# Editing a nanobody against a YdhG-like protein

The target, a YdhG-like domain-containing protein from the Bacteroidota/Chlorobiota group: MDAVEAYILDLEEPQRSILEYLHQLLLSHPEVTCQIRYKIPFYSRKKWVCYTNPREGGIELAFIQGAELSNEQGLLQARGRKMVTGVVFQSVGDIPEAALLEVIQEALLLDEVAPYNGPKRKKRKR

The starting binder, a 126-residue nanobody: EVQLVESGGGLVQAGDSLRLSCTASGRTRSIYAIAWFRQAPGKEREFVSVIYRLRGTTDYADSVRGRFSISADSAKNTVYLQMNSLKPEDTAVYYCAVNVRPSGRPLLSPSDYQHWGQGTQVTVSS

Backbone model:
Amino acid sequence: MDAVEAYILDLEEPQRSILEYLHQLLLSHPEVTCQIRYKIPFYSRKKWVCYTNPREGGIELAFIQGAELSNEQGLLQARGRKMVTGVVFQSVGDIPEAALLEVIQEALLLDEVAPYNGPKRKKRKR
Amino acid sequence: EVQLVESGGGLVQAGDSLRLSCTASGRTRSIYAIAWFRQAPGKEREFVSVIYRLRGTTDYADSVRGRFSISADSAKNTVYLQMNSLKPEDTAVYYCAVNVRPSGRPLLSPSDYQHWGQGTQVTVSS
């Protein structure tokens, strides 16, 4: 069992089920990997793409380059941050799967084409 | 891509036990849930049992609850269906299936599953 899976299993419901869903959805995309950073799960492909964090009794999925995403689905909020935008889910049933997939796919495209500003994620071999 | 191979089917008498195996290969970390379905001649595929890969919880169709048990050996990427107290009504082709698109709703429909094994015949004579 890896560190991210252990992190998920230590959460209480509903956070555990929300994060399990998000985790498996993110990993369903080719070349996406995850590791614990700053005590929370971070997800990357070429650069850091997003992270998940307990918030308000639910789970926030936050996109590191979120201000550059279109947000045509209306899901993402900056919450006072300049670049990071995210969405908080209170239950698995609240997750709009189709809209969320569109956001994730846009974020991965941005990861592929955007210039490298700031630190790259640390590569890990398991 | 996930590939599935079922084994363990056969001809048994009412009251006997049989254990089915389903071994997964390929991108197995993308698997959210693994299920058994069955299809009797002239009938639609029906849900039998499910196990959620990460959290390990299980569920069963009412017709098999208490007689069948689903389990996993994650080191072997293998899921088992232990079938006890078999009845002629259990005669069917049994299919292993995997869900790689997480959902908070019960995963009871064949349409909830993206990859399927070829099936293994179980025949229970009276």

The site is mostly helical, mixing the target's acidic E5 and E20 with nonpolar I8 and L9, aromatic Y21 and polar Q24. Residues are numbered sequentially along each chain, without an antibody numbering scheme. All structures and binding effects here are computed, not measured.

Each trial edits the binder and is compared with the current lead, initially the starting design.

## R29P

Evaluate R29P: is it predicted to bind better, worse or equally well?

Result: Worse. The binder's R29, in CDR1, only grazes target D2 and Q24, yet the proline variant cannot be placed reliably. Proline removes a positive charge and restricts the backbone, and either could matter.

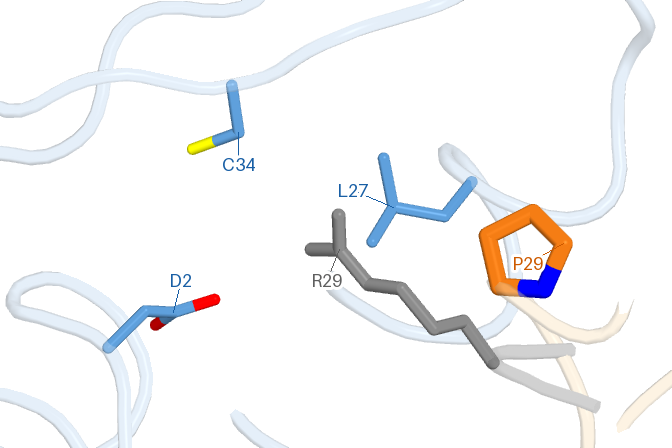
R29P near target D2, L27 and C34, with the old side chain gray, the new one orange and target residues blue. These views use one predicted model apiece and draw its polar contacts as dashes; the text goes by what most predictions agree on, which may be fewer bonds.

## R55N

Can R55N be regarded as beneficial for engaging the target?

Result: No, it is predicted to be highly detrimental. In CDR2, R55 rests against target E20 and forms a salt bridge with it. Shorter, neutral asparagine cannot supply that charge pairing, which may be why the variant's position becomes uncertain.

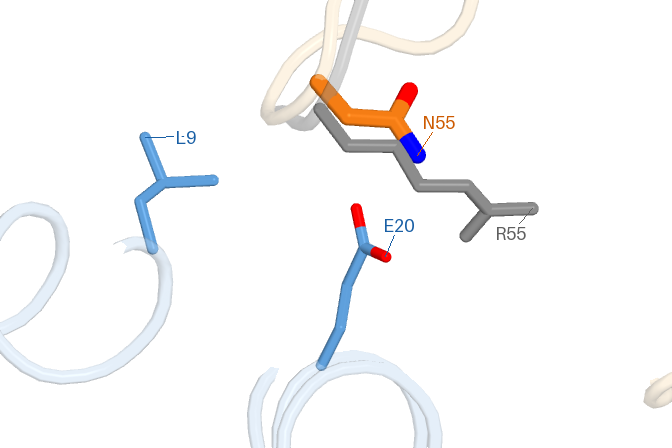
R55N beside target L9 and E20.

## P102L

Is the P102L variant a stronger binder?

Result: No, it is modelled as much weaker. The binder's P102, in CDR3, sits against target Y21 and Q24. Leucine yields no dependable binding arrangement, suggesting that nonpolar bulk cannot replace proline's compact, rigid ring.

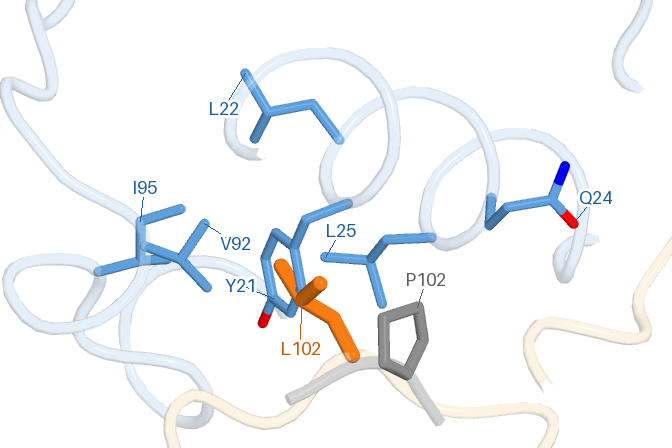
P102L laid onto the earlier design's pose, near target Y21, Q24 and L25.

## R53S

Could you tell me whether R53S is likely to hurt the interaction?

Result: Yes, it is expected to hurt badly. CDR2's R53 makes a salt bridge with target E5. Serine has neither the reach nor the charge for this, and the modelled complex becomes unreliable.

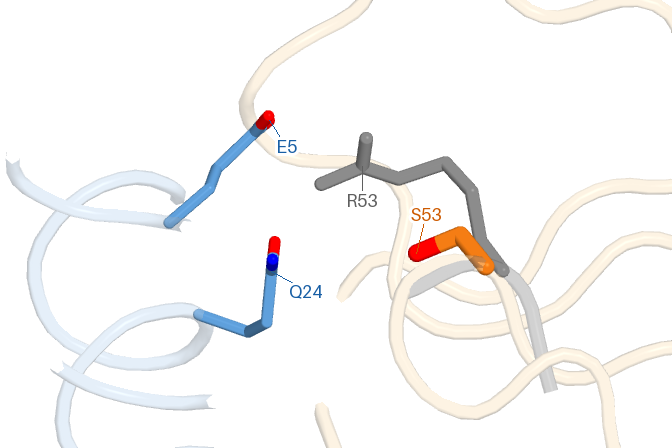
R53S beside target E5 and Q24.

## R27N

What would you expect if R27N were applied to the binder?

Result: Expect weaker binding. CDR1's R27 only brushes target L27 and P30, but with asparagine the binder finds no convincing placement. Such faint contacts do not explain the loss.

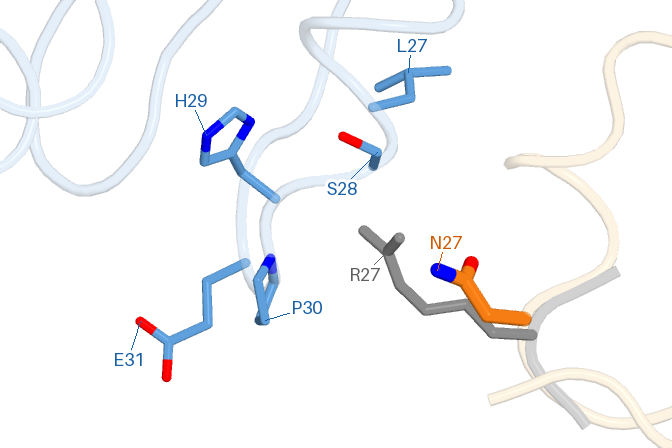
R27N near target L27, S28 and P30.

## P102G

Evaluate P102G: better, worse or equivalent in predicted binding?

Result: Worse, though by less than P102L. Glycine removes the ring that meets target Y21 and Q24, and the binding geometry is left in doubt. With both larger and smaller replacements losing, proline's shape and stiffness seem to matter.

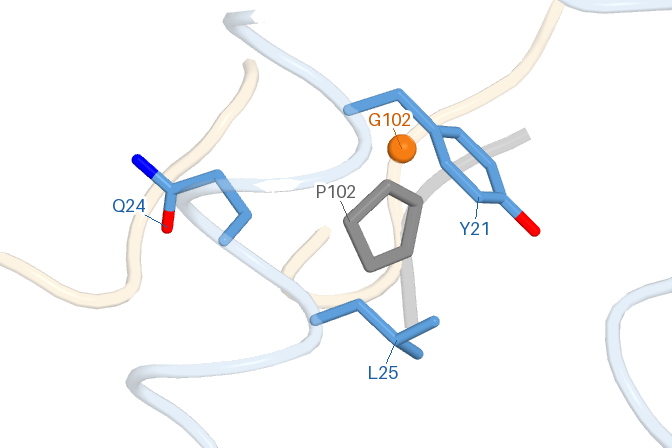
P102G beside target Y21, Q24 and L25.

## L54Y

Can L54Y be considered helpful for binding?

Result: No, it is computed to be very harmful. The binder's L54, in CDR2, nestles among target E5, I8, L9 and E20. The tyrosine variant has no trustworthy fit, perhaps because its broad ring needs too much room.

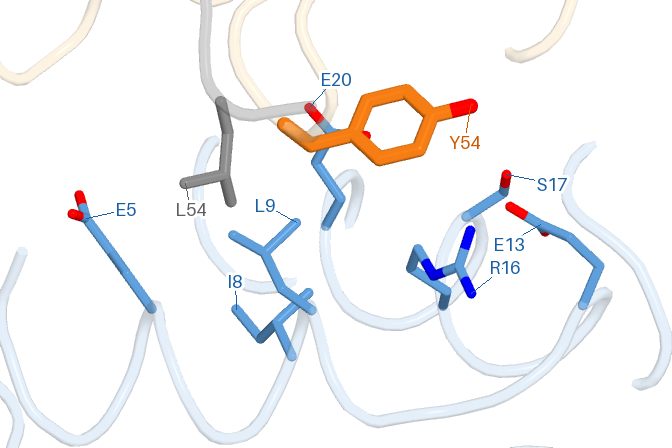
L54Y laid onto the earlier design's pose, near target E5, I8, L9 and E20.

## Y32T

Does the Y32T variant bind more strongly?

Result: No, it is predicted to bind far more weakly. CDR1's Y32 lies against target E20 and Q24. Threonine keeps a hydroxyl but probably cannot cover the same surface, and no clear binding mode emerges.

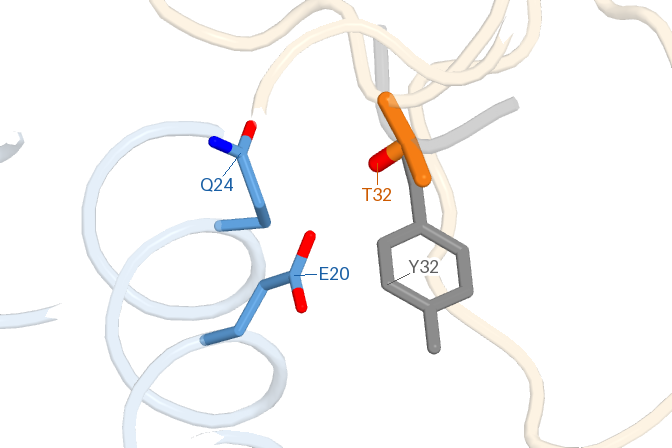
Y32T beside target E20 and Q24.

## L54T

Is L54T likely to hurt the interaction?

Result: Yes, severe harm is predicted. Threonine is smaller and more polar than leucine, so it plausibly covers the target's nonpolar I8 and L9 poorly. The variant's placement is uncertain.

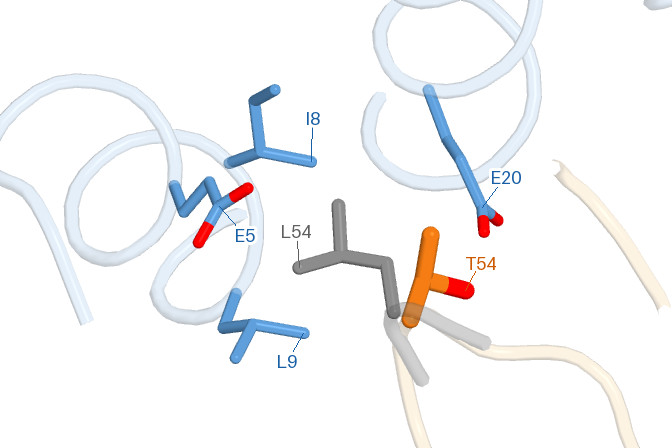
L54T laid onto the earlier design's pose, near target E5, I8, L9 and E20.

## L54W

What would you expect from L54W?

Result: Expect much weaker binding. With tryptophan replacing leucine beside target I8 and L9, the binder cannot be positioned with assurance. Like tyrosine, it may be too large, so hydrophobicity alone seems insufficient.

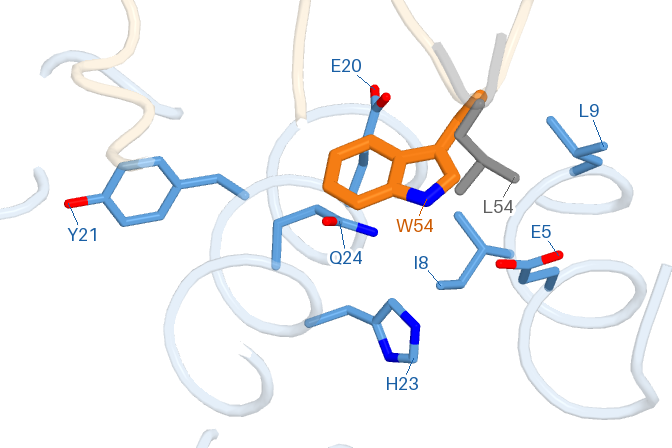
L54W laid onto the earlier design's pose, near target I8, L9, E20 and H23.

## R53Y

Evaluate R53Y: a better, worse or equivalent binder?

Result: Far worse in the prediction, with no well-defined complex. Tyrosine is larger than serine but equally unable to keep the salt bridge to target E5. Together, the two variants point to a need for positive charge.

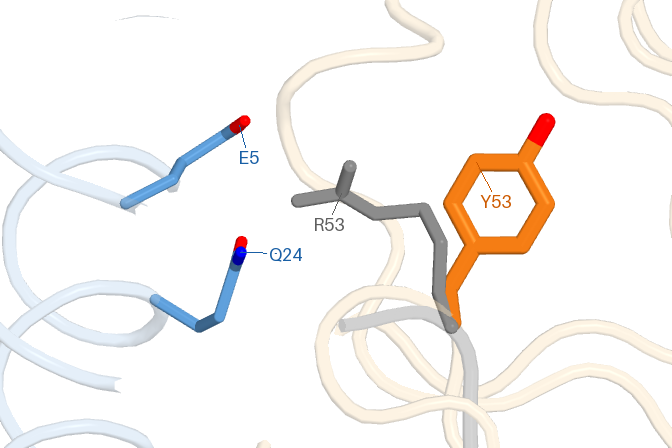
R53Y beside target E5 and Q24.

## L54I

Can L54I be regarded as beneficial for engaging the target?

Result: Yes, it is predicted to be beneficial, and it joins the current lead. Isoleucine keeps leucine's contacts with target E5, I8, L9 and E20, reaches Q24 too, and adds a backbone hydrogen bond to E20. The binder's R29 and S30 also gain backbone hydrogen bonds to target Q24.

Isoleucine matches leucine in size and nonpolar character but branches closer to the backbone, which may seat the loops better. Threonine branches there too, so branching alone does not appear to be enough.

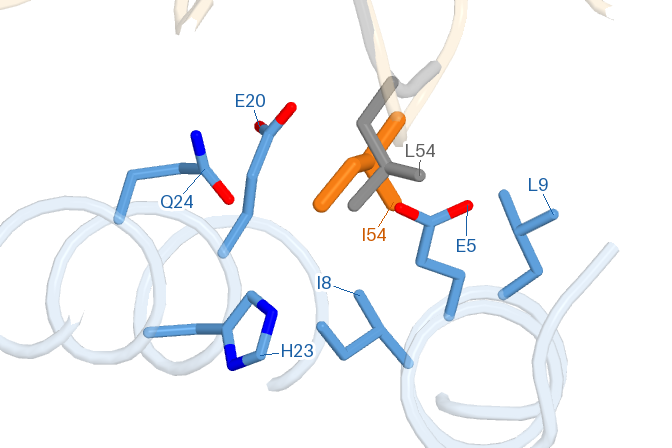
L54I among target E5, I8, L9, E20 and Q24.

## I31L

Is the I31L variant a stronger binder?

Result: No, it is modelled as weaker than the current lead. This CDR1 position makes a backbone hydrogen bond to target Q24 with either residue, so the contacts leave the decline unexplained.

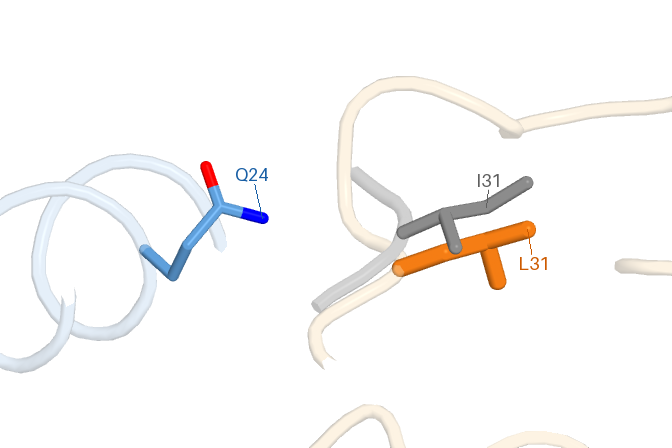
I31L beside target Q24.

## Y32R

Could you tell me whether Y32R is likely to hurt the interaction?

Result: Yes, it is expected to hurt greatly. Arginine could in principle pair with target E20, yet the variant has no reliable placement. As with threonine, the likely cost is losing the flat ring against target E20 and Q24.

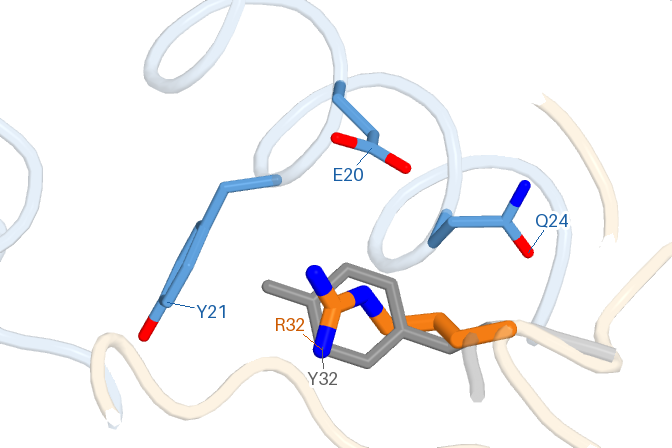
Y32R beside target E20, Y21 and Q24.

## G104L

What would you expect if G104L were applied to the binder?

Result: Expect much stronger binding, and the current lead now carries both L54I and G104L. CDR3's G104 offers only a backbone hydrogen bond to target E97. Leucine keeps that bond and adds side-chain contact with target Y21, V92, I95 and E97. It probably helps by covering a largely nonpolar patch that glycine leaves open.

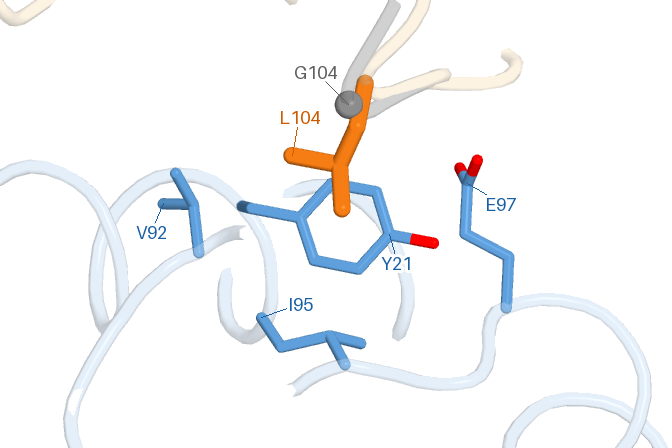
G104L among target Y21, V92, I95 and E97.

## S103H and P110E

Evaluate S103H with P110E: better, worse or equivalent in predicted binding?

Result: Better, and both CDR3 edits are kept. Binder position 103 only skims target Y21 and E97, whether serine or histidine, and position 110 makes no lasting target contact before or after. The contacts do not explain the gain, and neither edit can be credited alone.

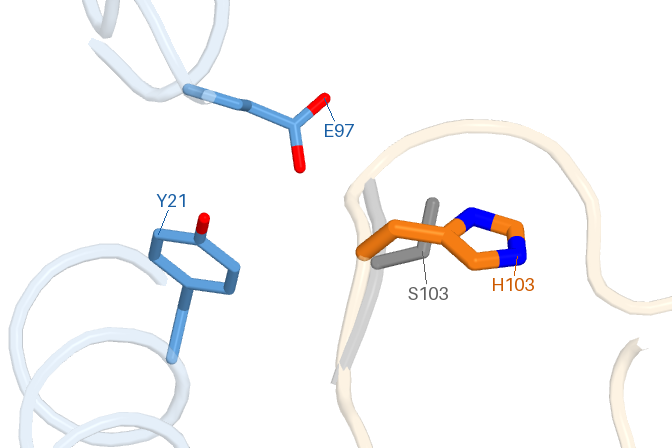
S103H beside target Y21 and E97.

## The final design

The best design overall carries L54I, S103H, G104L and P110E. It is predicted to bind far better than the start, with a confidently modelled interface.

Its sequence: EVQLVESGGGLVQAGDSLRLSCTASGRTRSIYAIAWFRQAPGKEREFVSVIYRIRGTTDYADSVRGRFSISADSAKNTVYLQMNSLKPEDTAVYYCAVNVRPHLRPLLSESDYQHWGQGTQVTVSS

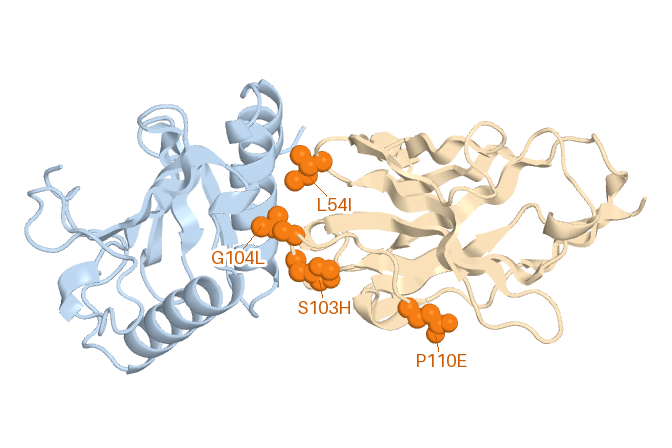
The final complex, with the target pale blue, the binder pale orange and side chains that differ from the start as orange spheres.

## What this target wants

The predictions favor positive charge facing the target's acidic residues, above all binder R53 against E5 and binder R55 against E20. In the final model, binder R29 also pairs with target D2, and binder R105, never varied, with target E97.

They also favor medium-sized aliphatic side chains on the nonpolar patches: binder I54 against target I8 and L9, and binder L104 against target Y21, V92 and I95. Binder Y32 appears to need its aromatic ring against target E20 and Q24, and binder P102 its compact ring against target Y21, Q24 and L25. The backbone of binder residues 29 to 31 completes the interface by hydrogen bonding to target Q24.

The predictions argue against neutral replacements for binder R53 or R55, aromatic or small polar residues at 54, and the substitutions tried at 32 and 102. They also urge caution in CDR1, where even R27N, R29P and the conservative I31L are expected to weaken binding.